# Fitting a nanobody to an addiction module antitoxin

The target, an addiction module antitoxin from Bacteroidota (possibly one domain of it): MMNEDDESQEFLYTIIPTSIYKKELKKYKKQPKKFDKIEKIVQILMEKGSEGIPFDRYPHLLTGNYKGCMECHIEPDLLLIWKQYEEEKLIILNRVGTHSELFN

The starting binder, a nanobody: QVQLQESGGGLVQPGGSLRLSCAASGSISSSNYKGWYRQAPGKQREPVAISLTEDDIFYAEPVKGRFTISRDNAQNKVYLQMNSLKPEDTAVYYCWLDDEPLGTSSWGQGTQVTVSS

A model of the two together, with the target as the first chain:
């Protein structure tokens, strides 16, 4: 529950999208339901970081080419990949897309 | 492990300019995120300019249009050109590098920038 007294401390992290993320997001701007879901998850990241992501979105660490990054499921086949730098209070949005697009 | 060393800080009058330089002890890749943070007295350290790639650059809103980040990969250097300086830009400026293979970050020791008449 938020109130007006907490607005100045609402955003805990600086969010920086990569160029690739911006290009991938552009595809979803024509799909309002998916776009809204993506933006809601990004808002949670801005306000609370990875700890704010609901458990039913399956937030988890990745390995391999995405070592150090987190992933969650916006939908069963719509994923968001980011990296959180806790000391820096920084989150880089790396990718958004389907499993095949991100892991092919 | 990469070691970072800043230079170029100092005292300057409002409206003046400074150029910060950051030398890295090892090779810095075009794929490493790198940039500048600052910390003013009594405030949290904040990002100022971050280069994700040569063409993908973030600037904090208070510095847009006044500060320019650039890099020289051949000499392993990152620069911050600061123009139209204001008293609110007074801070210790830190060079930052994301060391992606090690999963850690590297920070410089900081260089003081003071904007005062």
């Amino acid at each position: 529950m938020m109130n007006e007294d907490d607005e100045s401390q609402e955003f805990l992290y600086t969010i920086i999208p990569t160029s690739i993320y911006k290009k991938e997001l552009k595809k979803y701007k024509k799909q309002p339901k998916k776009f809204d879901k993506i933006e809601k998850i990004v808002q949670i990241l801005m306000e609370k970081g990875s700890e704010g992501i609901p458990f039913d979105r399956y937030p988890h660490l990745l390995t391999g080419n995405y070592k150090g990054c987190m992933e969650c499921h916006i939908e069963p086949d719509l994923l968001l990949i980011w990296k959180q730098y806790e000391e820096e209070k920084l989150i880089i949005l790396n990718r958004v897309g389907t499993h095949s697009e991100l892991f092919n | 492990q990469v070691q970072l060393q800043e230079s170029g800080g100092g005292l300057v009058q409002p409206g003046g300019s400074l150029r910060l330089s950051c030398a890295a002890s090892g090779s810095i890749s075009s794929s490493n995120y790198k940039g500048w943070y600052r910390q003013a007295p009594g405030k949290q350290r904040e990002p100022v300019a971050i280069s994700l790639t040569e063409d993908d650059i973030f600037y904090a809103e208070p510095v847009k249009g006044r500060f320019t980040i650039s890099r020289d990969n051949a000499q392993n250097k990152v620069y911050l050109q600061m123009n139209s300086l204001k008293p609110e830009d007074t801070a210790v400026y830190y060079c930052w590098l994301d060391d992606e293979p090690l999963g850690t970050s590297s920070w410089g020791q900081g260089t003081q920038v003071t904007v005062s008449s």

On the target, the site spans strand residues Thr14, Ile16, Lys83, Tyr85, Leu90 and Ile92, loop residues Thr18 and Glu88, and the helical Ser19. The binder meets it with all three CDR loops and with framework residues Tyr37, Pro47 and Trp107. Numbering is sequential along each chain, with no antibody scheme applied.

All structures and changes in binding here are predicted, not measured. Every substitution is in the binder, and each mutant is made from and compared with the incumbent, the best design so far.

## The CDR loops across the site

We begin with p.Tyr33Phe/p.Phe58Ile/p.Asp98Gly. Tyr33 in CDR1 rests on target Ile92, Phe58 in CDR2 covers target Thr14 and Ile16, and Asp98 in CDR3 forms a salt bridge with target Lys83 and a hydrogen bond with target Tyr85. Frankly, the mutant looks like a large step backward in predicted binding. It has no reliable bound arrangement. Glycine cannot replace the carboxylate, but any of the substitutions could contribute.

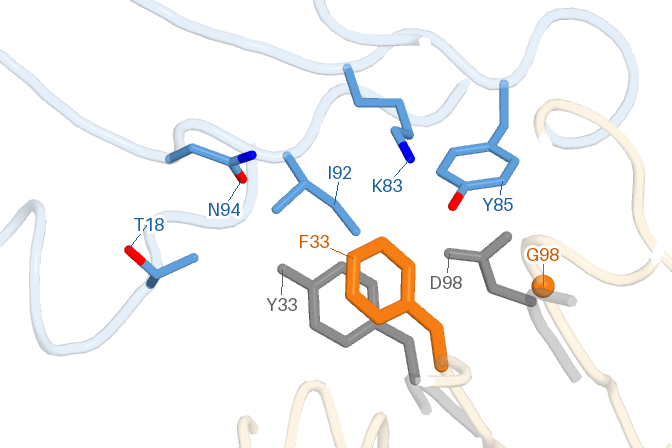
Substitutions p.Tyr33Phe and p.Asp98Gly near target Lys83, Tyr85 and Ile92, with old side chains gray, new ones orange and target residues blue. Dashes in these pictures mark polar contacts in a single prediction; only those that persist from model to model count as bonds in the text.

In p.Tyr33Phe/p.Asp56Glu/p.Phe58Ile, the same aromatic changes accompany a lengthening of Asp56, a CDR2 residue that hydrogen-bonds to target Ser19, including its backbone. The bottom line is far poorer predicted binding. Again the binder cannot be placed with confidence. Glutamate keeps the charge but may overshoot Ser19, though its effect is not isolated.

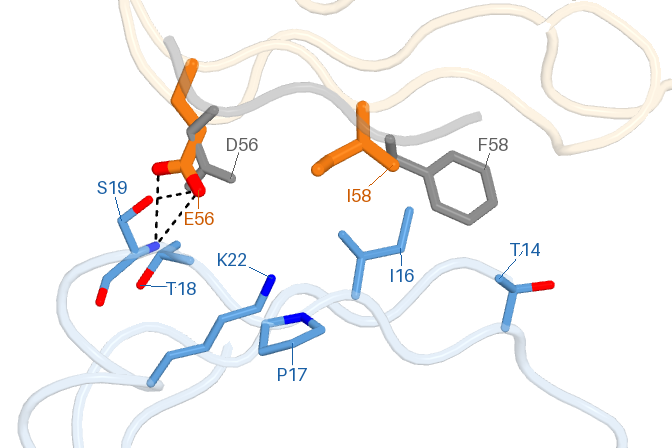
Substitutions p.Asp56Glu and p.Phe58Ile near target Thr14, Ile16 and Ser19.

On its own, p.Tyr33Ser removes the ring that lies against target Ile92. Here is what it does: it lowers predicted affinity. Serine only grazes Ile92, and although binder Leu52 gains contact there, binder Ile50 loses target Ile16 and Leu90. A side chain this small probably leaves the hydrophobic patch poorly filled.

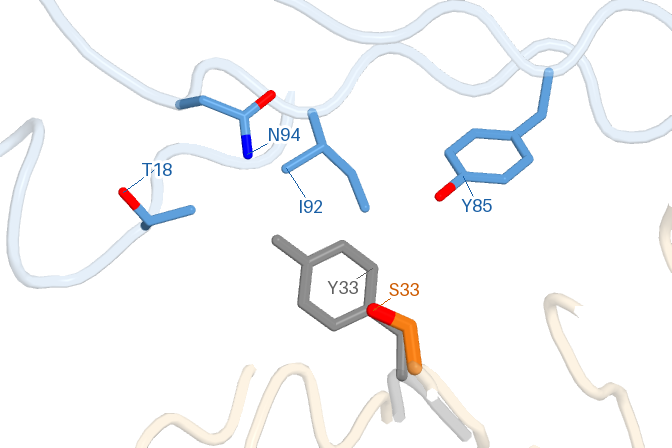
Substitution p.Tyr33Ser near target Tyr85 and Ile92.

Next, p.Asp56Thr/p.Trp96Tyr/p.Asp98Gly changes both aspartates, with their bonds to target Ser19, Lys83 and Tyr85. It also changes Trp96 in CDR3, which lies against target Tyr85, Glu88 and Leu90 and hydrogen-bonds to Glu88. Note that with these in place, the binder is expected to bind much worse. No dependable complex emerges, plausibly because several polar attachments are disturbed together.

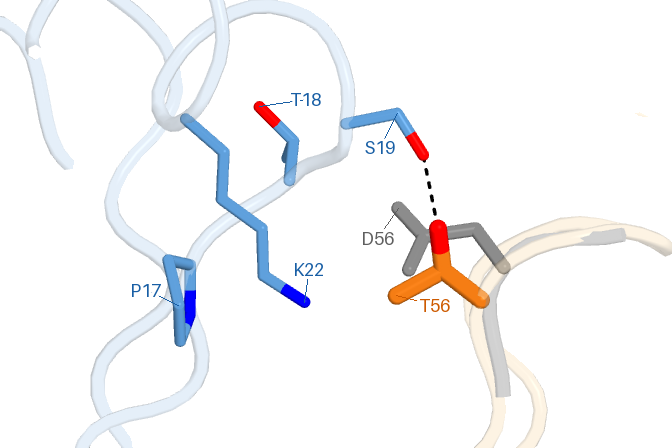
Substitution p.Asp56Thr near target Thr18 and Ser19.

## The binder's aromatic side chains

The mutant p.Phe58Tyr/p.Glu100Ala adds a hydroxyl to the ring over target Thr14 and Ile16, and trims a CDR3 glutamate that just brushes target Lys83. In the prediction, this looks like a wash. Tyr58 keeps Ile16 but loses Thr14, and Ala100 makes no lasting contact. The glutamate apparently contributes little, unless the changes offset each other.

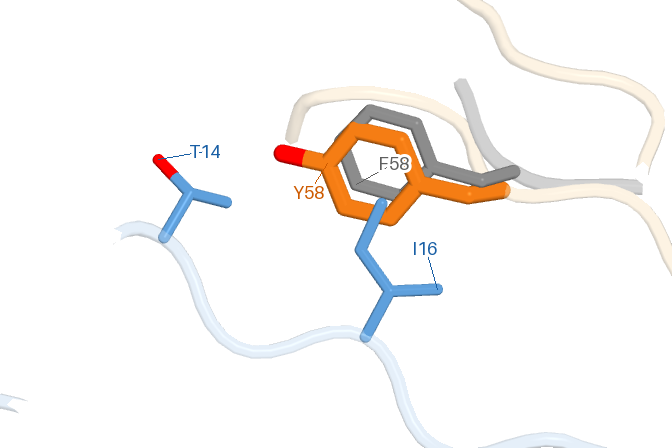
Substitution p.Phe58Tyr near target Thr14 and Ile16.

With p.Trp96Arg, a positive charge replaces the indole that meets target Tyr85, Glu88 and Leu90. The bottom line is that predicted binding is about unaffected. The binder shifts, and Arg96 forms a salt bridge with Glu88 while giving up Tyr85 and Leu90. The charge pair may compensate for the lost packing.

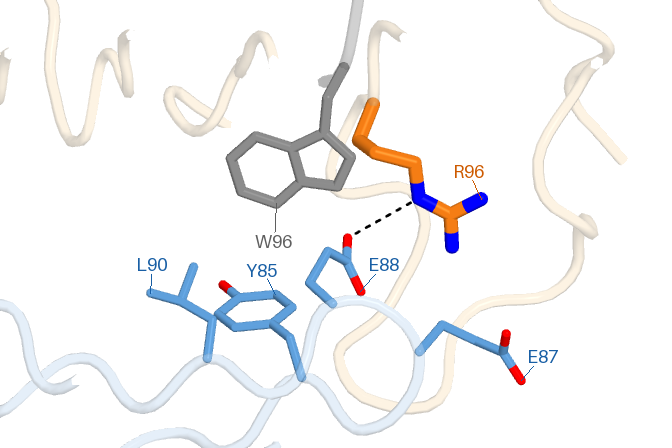
Substitution p.Trp96Arg near target Tyr85, Glu88 and Leu90.

Then p.Tyr33Ile puts a branched aliphatic side chain in place of the ring on target Ile92. What does this do? It leaves predicted affinity roughly unchanged. Ile33 lightly touches target Tyr85 and Ile92, while binder Leu52 gains Ile92 and binder Ile50 loses target Leu90. The patch seems able to repack without an aromatic ring here.

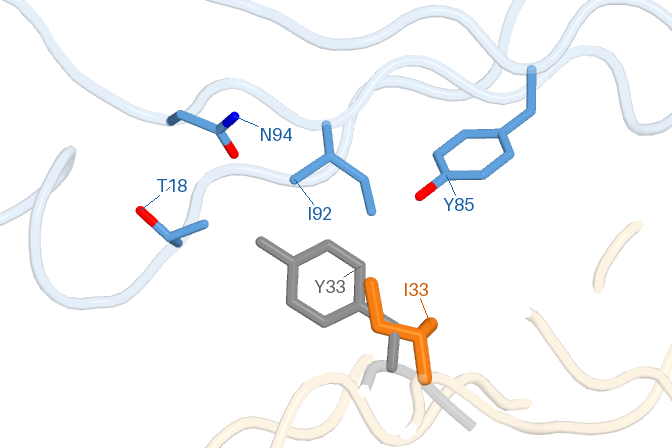
Substitution p.Tyr33Ile near target Tyr85 and Ile92.

Taken alone, p.Tyr33Phe removes only the hydroxyl from that same ring on target Ile92. With it in place, the binder is predicted to bind worse. Phe33 still rests on Ile92, so the contacts do not explain the drop. The hydroxyl may help, yet isoleucine manages without one.

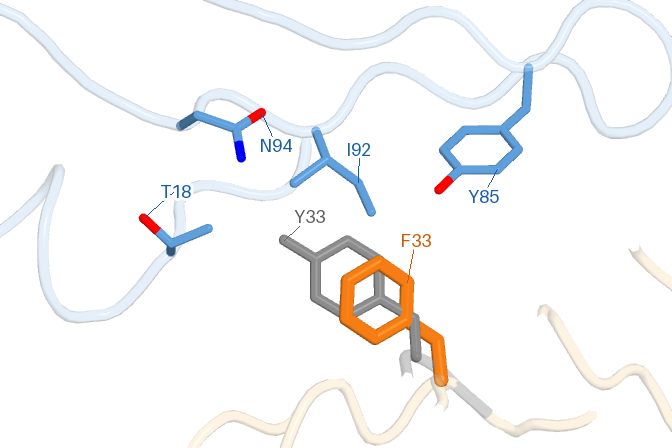
Substitution p.Tyr33Phe near target Ile92 and Asn94.

## Around target Ser19 and Tyr85

The substitution p.Asp56Met exchanges the carboxylate bonded to target Ser19 for a flexible, nonpolar side chain. This looks like a major step backward in modelled binding. No convincing bound position remains. Since nothing else changes, we can infer that Asp56 is an anchor: a short carboxylate suits a serine hydroxyl and backbone NH, and methionine is a poor partner for both.

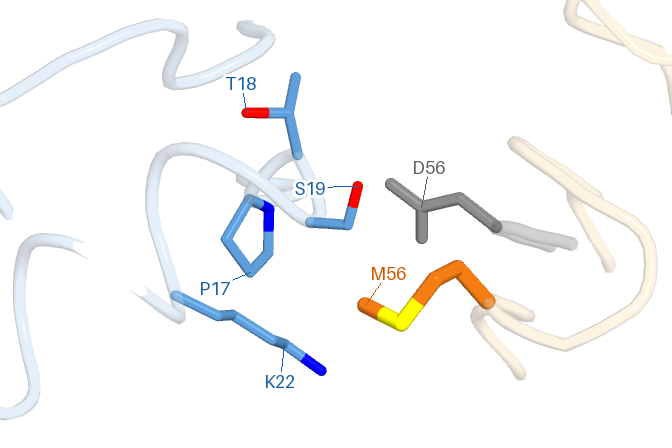
Substitution p.Asp56Met near target Thr18 and Ser19.

In p.Thr53Ser/p.Ser105Val, Thr53 of CDR2 has no stable target contact, while Ser105 of CDR3 hydrogen-bonds to target Glu88. The bottom line is improved predicted binding, and this mutant becomes the incumbent. Val105 lies against target Tyr85, Ser53 stays out of contact, and binder Ile50 loses target Leu90. Covering an aromatic ring may be worth more than the old hydrogen bond, although the substitutions are not tested separately.

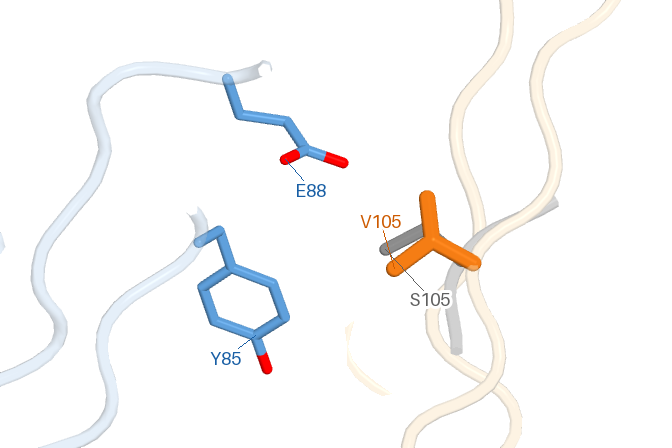
Substitution p.Ser105Val near target Tyr85 and Glu88.

On this background comes p.Asp56His/p.Asp98Glu. Asp56 touches target Thr18 and bonds to Ser19, while Asp98 holds target Lys83 and Tyr85. The effect is to lower predicted affinity sharply. The binder's placement becomes uncertain. Both replacements are polar but larger, which suggests that fit matters at one or both positions.

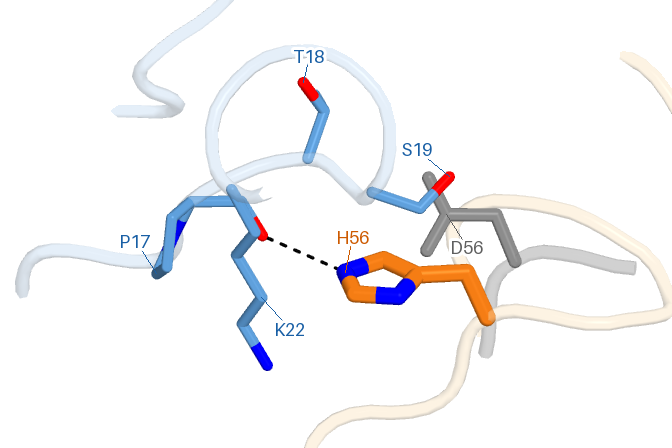
Substitution p.Asp56His near target Thr18 and Ser19.

The mutant p.Asp56Phe/p.Phe58Ile/p.Gly103Lys alters the partner of target Ser19, the ring now touching only target Ile16, and a CDR3 glycine with no persistent contact. With these in place, the binder is expected to bind far worse. There is no trustworthy complex to inspect. Losing Asp56 could be enough, as the methionine mutant suggests.

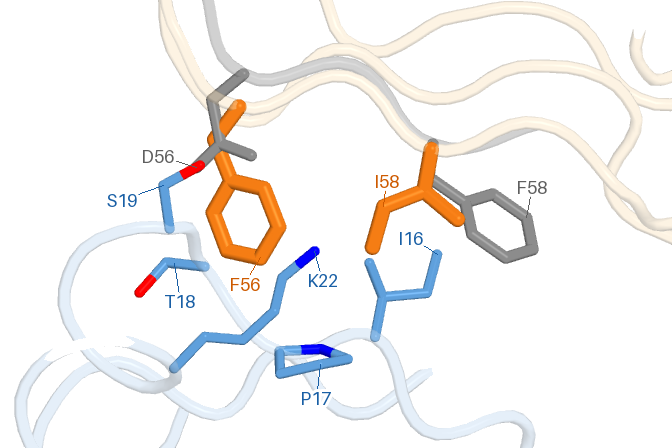
Substitutions p.Asp56Phe and p.Phe58Ile, overlaid on the incumbent's pose, near target Ile16 and Ser19.

## The strand surface from target Thr14 to Asn94

Now p.Tyr33Trp enlarges a ring that, in this incumbent, meets target Tyr85 and Ile92 and hydrogen-bonds to target Asn94. The prediction makes it a step backward. Trp33 keeps Tyr85 and Ile92 and reaches target Lys83, but the Asn94 bond disappears. The extra surface apparently fails to make up for a poorer fit or the missing bond.

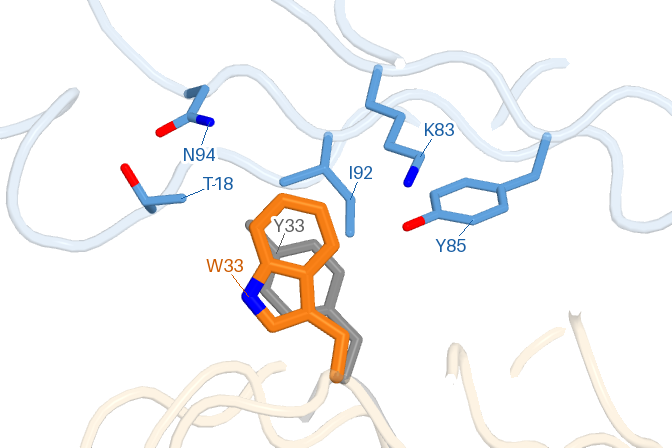
Substitution p.Tyr33Trp near target Lys83, Tyr85, Ile92 and Asn94.

The pair p.Phe58Ile/p.Asp98Gly removes the ring over target Ile16 and the carboxylate serving target Lys83 and Tyr85. The bottom line is much poorer predicted binding. The binder finds no well-defined seat even with Tyr33 retained, but we cannot divide the blame between the two substitutions.

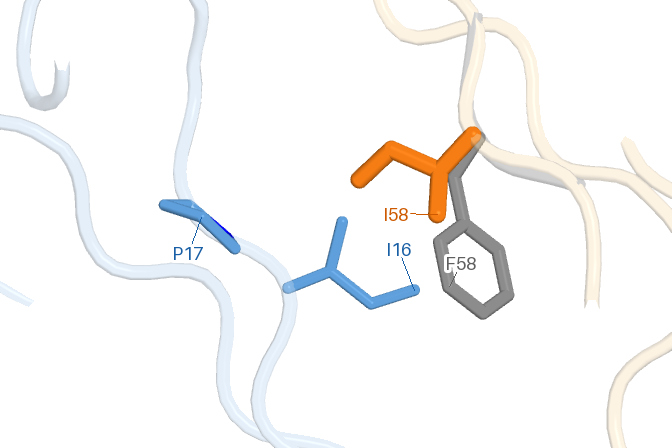
Substitution p.Phe58Ile, overlaid on the incumbent's pose, near target Ile16 and Pro17.

By itself, p.Asp98Phe swaps the acidic partner of target Lys83 and Tyr85 for a hydrophobic ring. Here is the result: predicted affinity falls steeply. No credible bound structure is obtained. Phenylalanine can neither balance the lysine's charge nor accept the tyrosine's hydrogen bond, so Asp98 is probably another anchor.

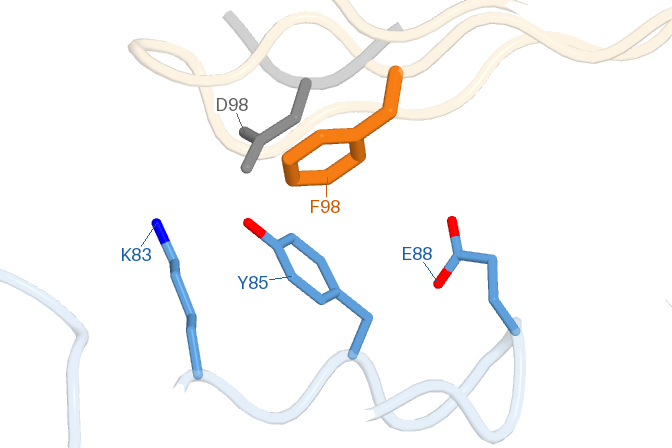
Substitution p.Asp98Phe near target Lys83 and Tyr85.

With p.Phe58Trp, the ring on target Ile16 grows into an indole. Note that the binder is now predicted to bind better, and this mutant takes over as the incumbent. Trp58 spans target Thr14 and Ile16. Its broader face probably covers this stretch of strand more fully than phenylalanine or tyrosine can.

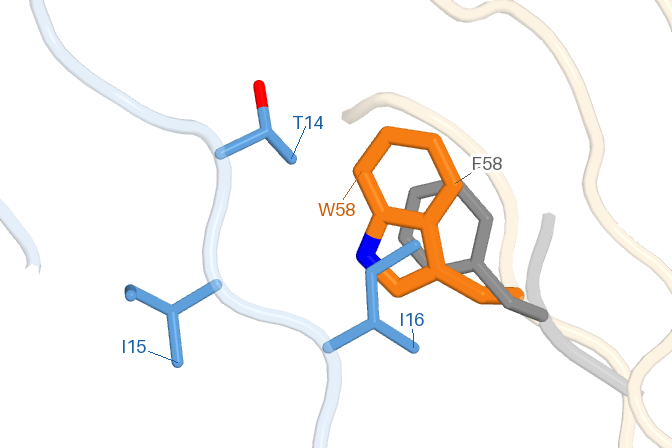
Substitution p.Phe58Trp near target Thr14, Ile15 and Ile16.

## CDR2 and CDR3, from target Thr18 to Lys83

Consider p.Leu52Tyr/p.Trp96Tyr/p.Asp98Val. Leu52 in CDR2 touches target Thr18 and Ile92, Trp96 meets target Tyr85, Glu88 and Leu90, and Asp98 bonds to target Lys83 and Tyr85. Frankly, this looks like a large step backward in computed binding. The binding geometry is left unresolved. Removing Asp98 may suffice, so we learn little about either tyrosine.

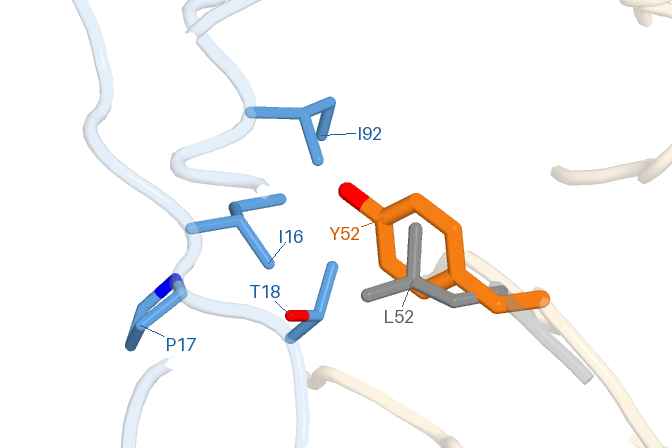
Substitution p.Leu52Tyr, overlaid on the incumbent's pose, near target Thr18 and Ile92.

The mutant p.Ser31Gly/p.Ile57Leu/p.Glu100Phe changes one residue in each CDR, none in sustained contact with the target. The bottom line is better predicted binding, making this the incumbent. Phe100 settles against target Cys69 and Lys83, Gly31 and Leu57 remain out of contact, and binder Tyr33 loses target Tyr85. A ring suits cysteine and the aliphatic stem of lysine, so Phe100 is a plausible contributor, though it is never tested alone.

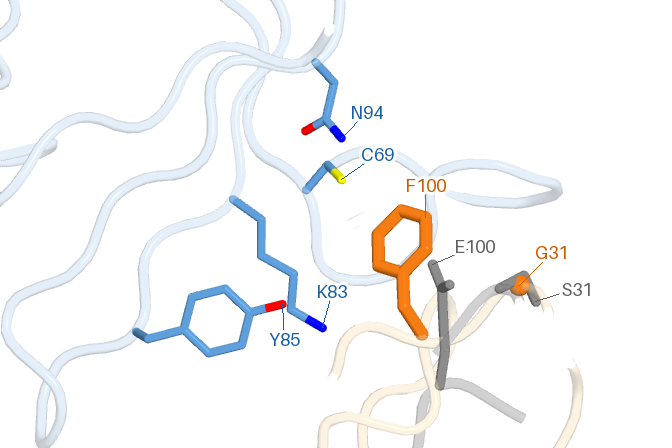
Substitutions p.Glu100Phe and p.Ser31Gly near target Cys69, Lys83, Tyr85 and Asn94.

In p.Asp56Tyr/p.Asp98Phe, aromatic rings replace the carboxylates bonded to target Ser19 and to target Lys83 and Tyr85. This lowers predicted affinity drastically. The binder adopts a different pose, in which neither new ring holds a steady contact. Without these polar attachments, the original orientation is presumably no longer favored.

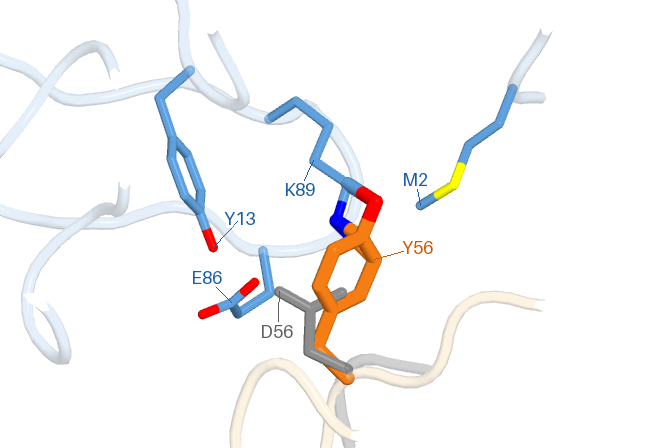
Substitution p.Asp56Tyr, with the two binders superimposed, and target Met2, Tyr13, Glu86 and Lys89.

## What this target wants

The best design overall carries p.Ser31Gly/p.Thr53Ser/p.Ile57Leu/p.Phe58Trp/p.Glu100Phe/p.Ser105Val. Its interface is modelled with confidence, and its predicted binding is far better than the starting binder's.

Its sequence: QVQLQESGGGLVQPGGSLRLSCAASGSISSGNYKGWYRQAPGKQREPVAISLSEDDLWYAEPVKGRFTISRDNAQNKVYLQMNSLKPEDTAVYYCWLDDFPLGTVSWGQGTQVTVSS

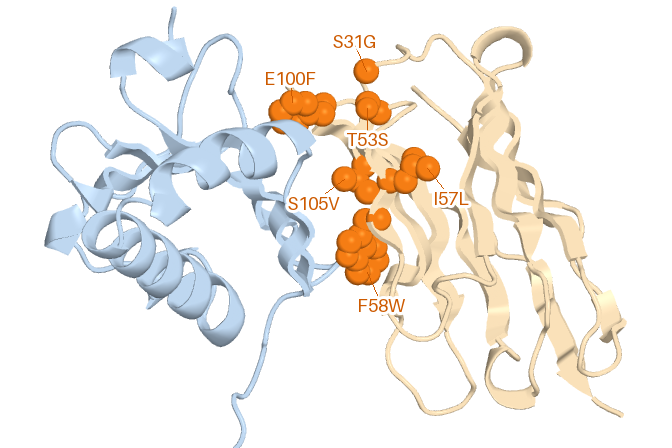
The final complex, with the target pale blue, the binder pale orange and side chains that differ from the start as orange spheres.

The predictions favor keeping binder Asp56 against target Ser19, and binder Asp98 against target Lys83 and Tyr85. Every mutant that changes either fares far worse, although only methionine at 56 and phenylalanine at 98 are tested alone.

Around these anchors, the predictions favor hydrophobic coverage. Binder Trp58 over target Thr14 and Ile16 is the one isolated gain. Binder Val105 on target Tyr85 and binder Phe100 on target Cys69 and Lys83 are supported only alongside other substitutions. Binder Tyr33 suits target Ile92 and Asn94, and binder Trp96 suits target Tyr85, Glu88 and Leu90, though isoleucine at 33 and arginine at 96 each do about as well in the starting design. Binder Tyr37, Pro47, Ile50, Leu52 and Trp107 complete the packing but are never varied individually.

The predictions argue against serine, phenylalanine or tryptophan at binder position 33 and, above all, against giving up either anchoring aspartate for more hydrophobic surface.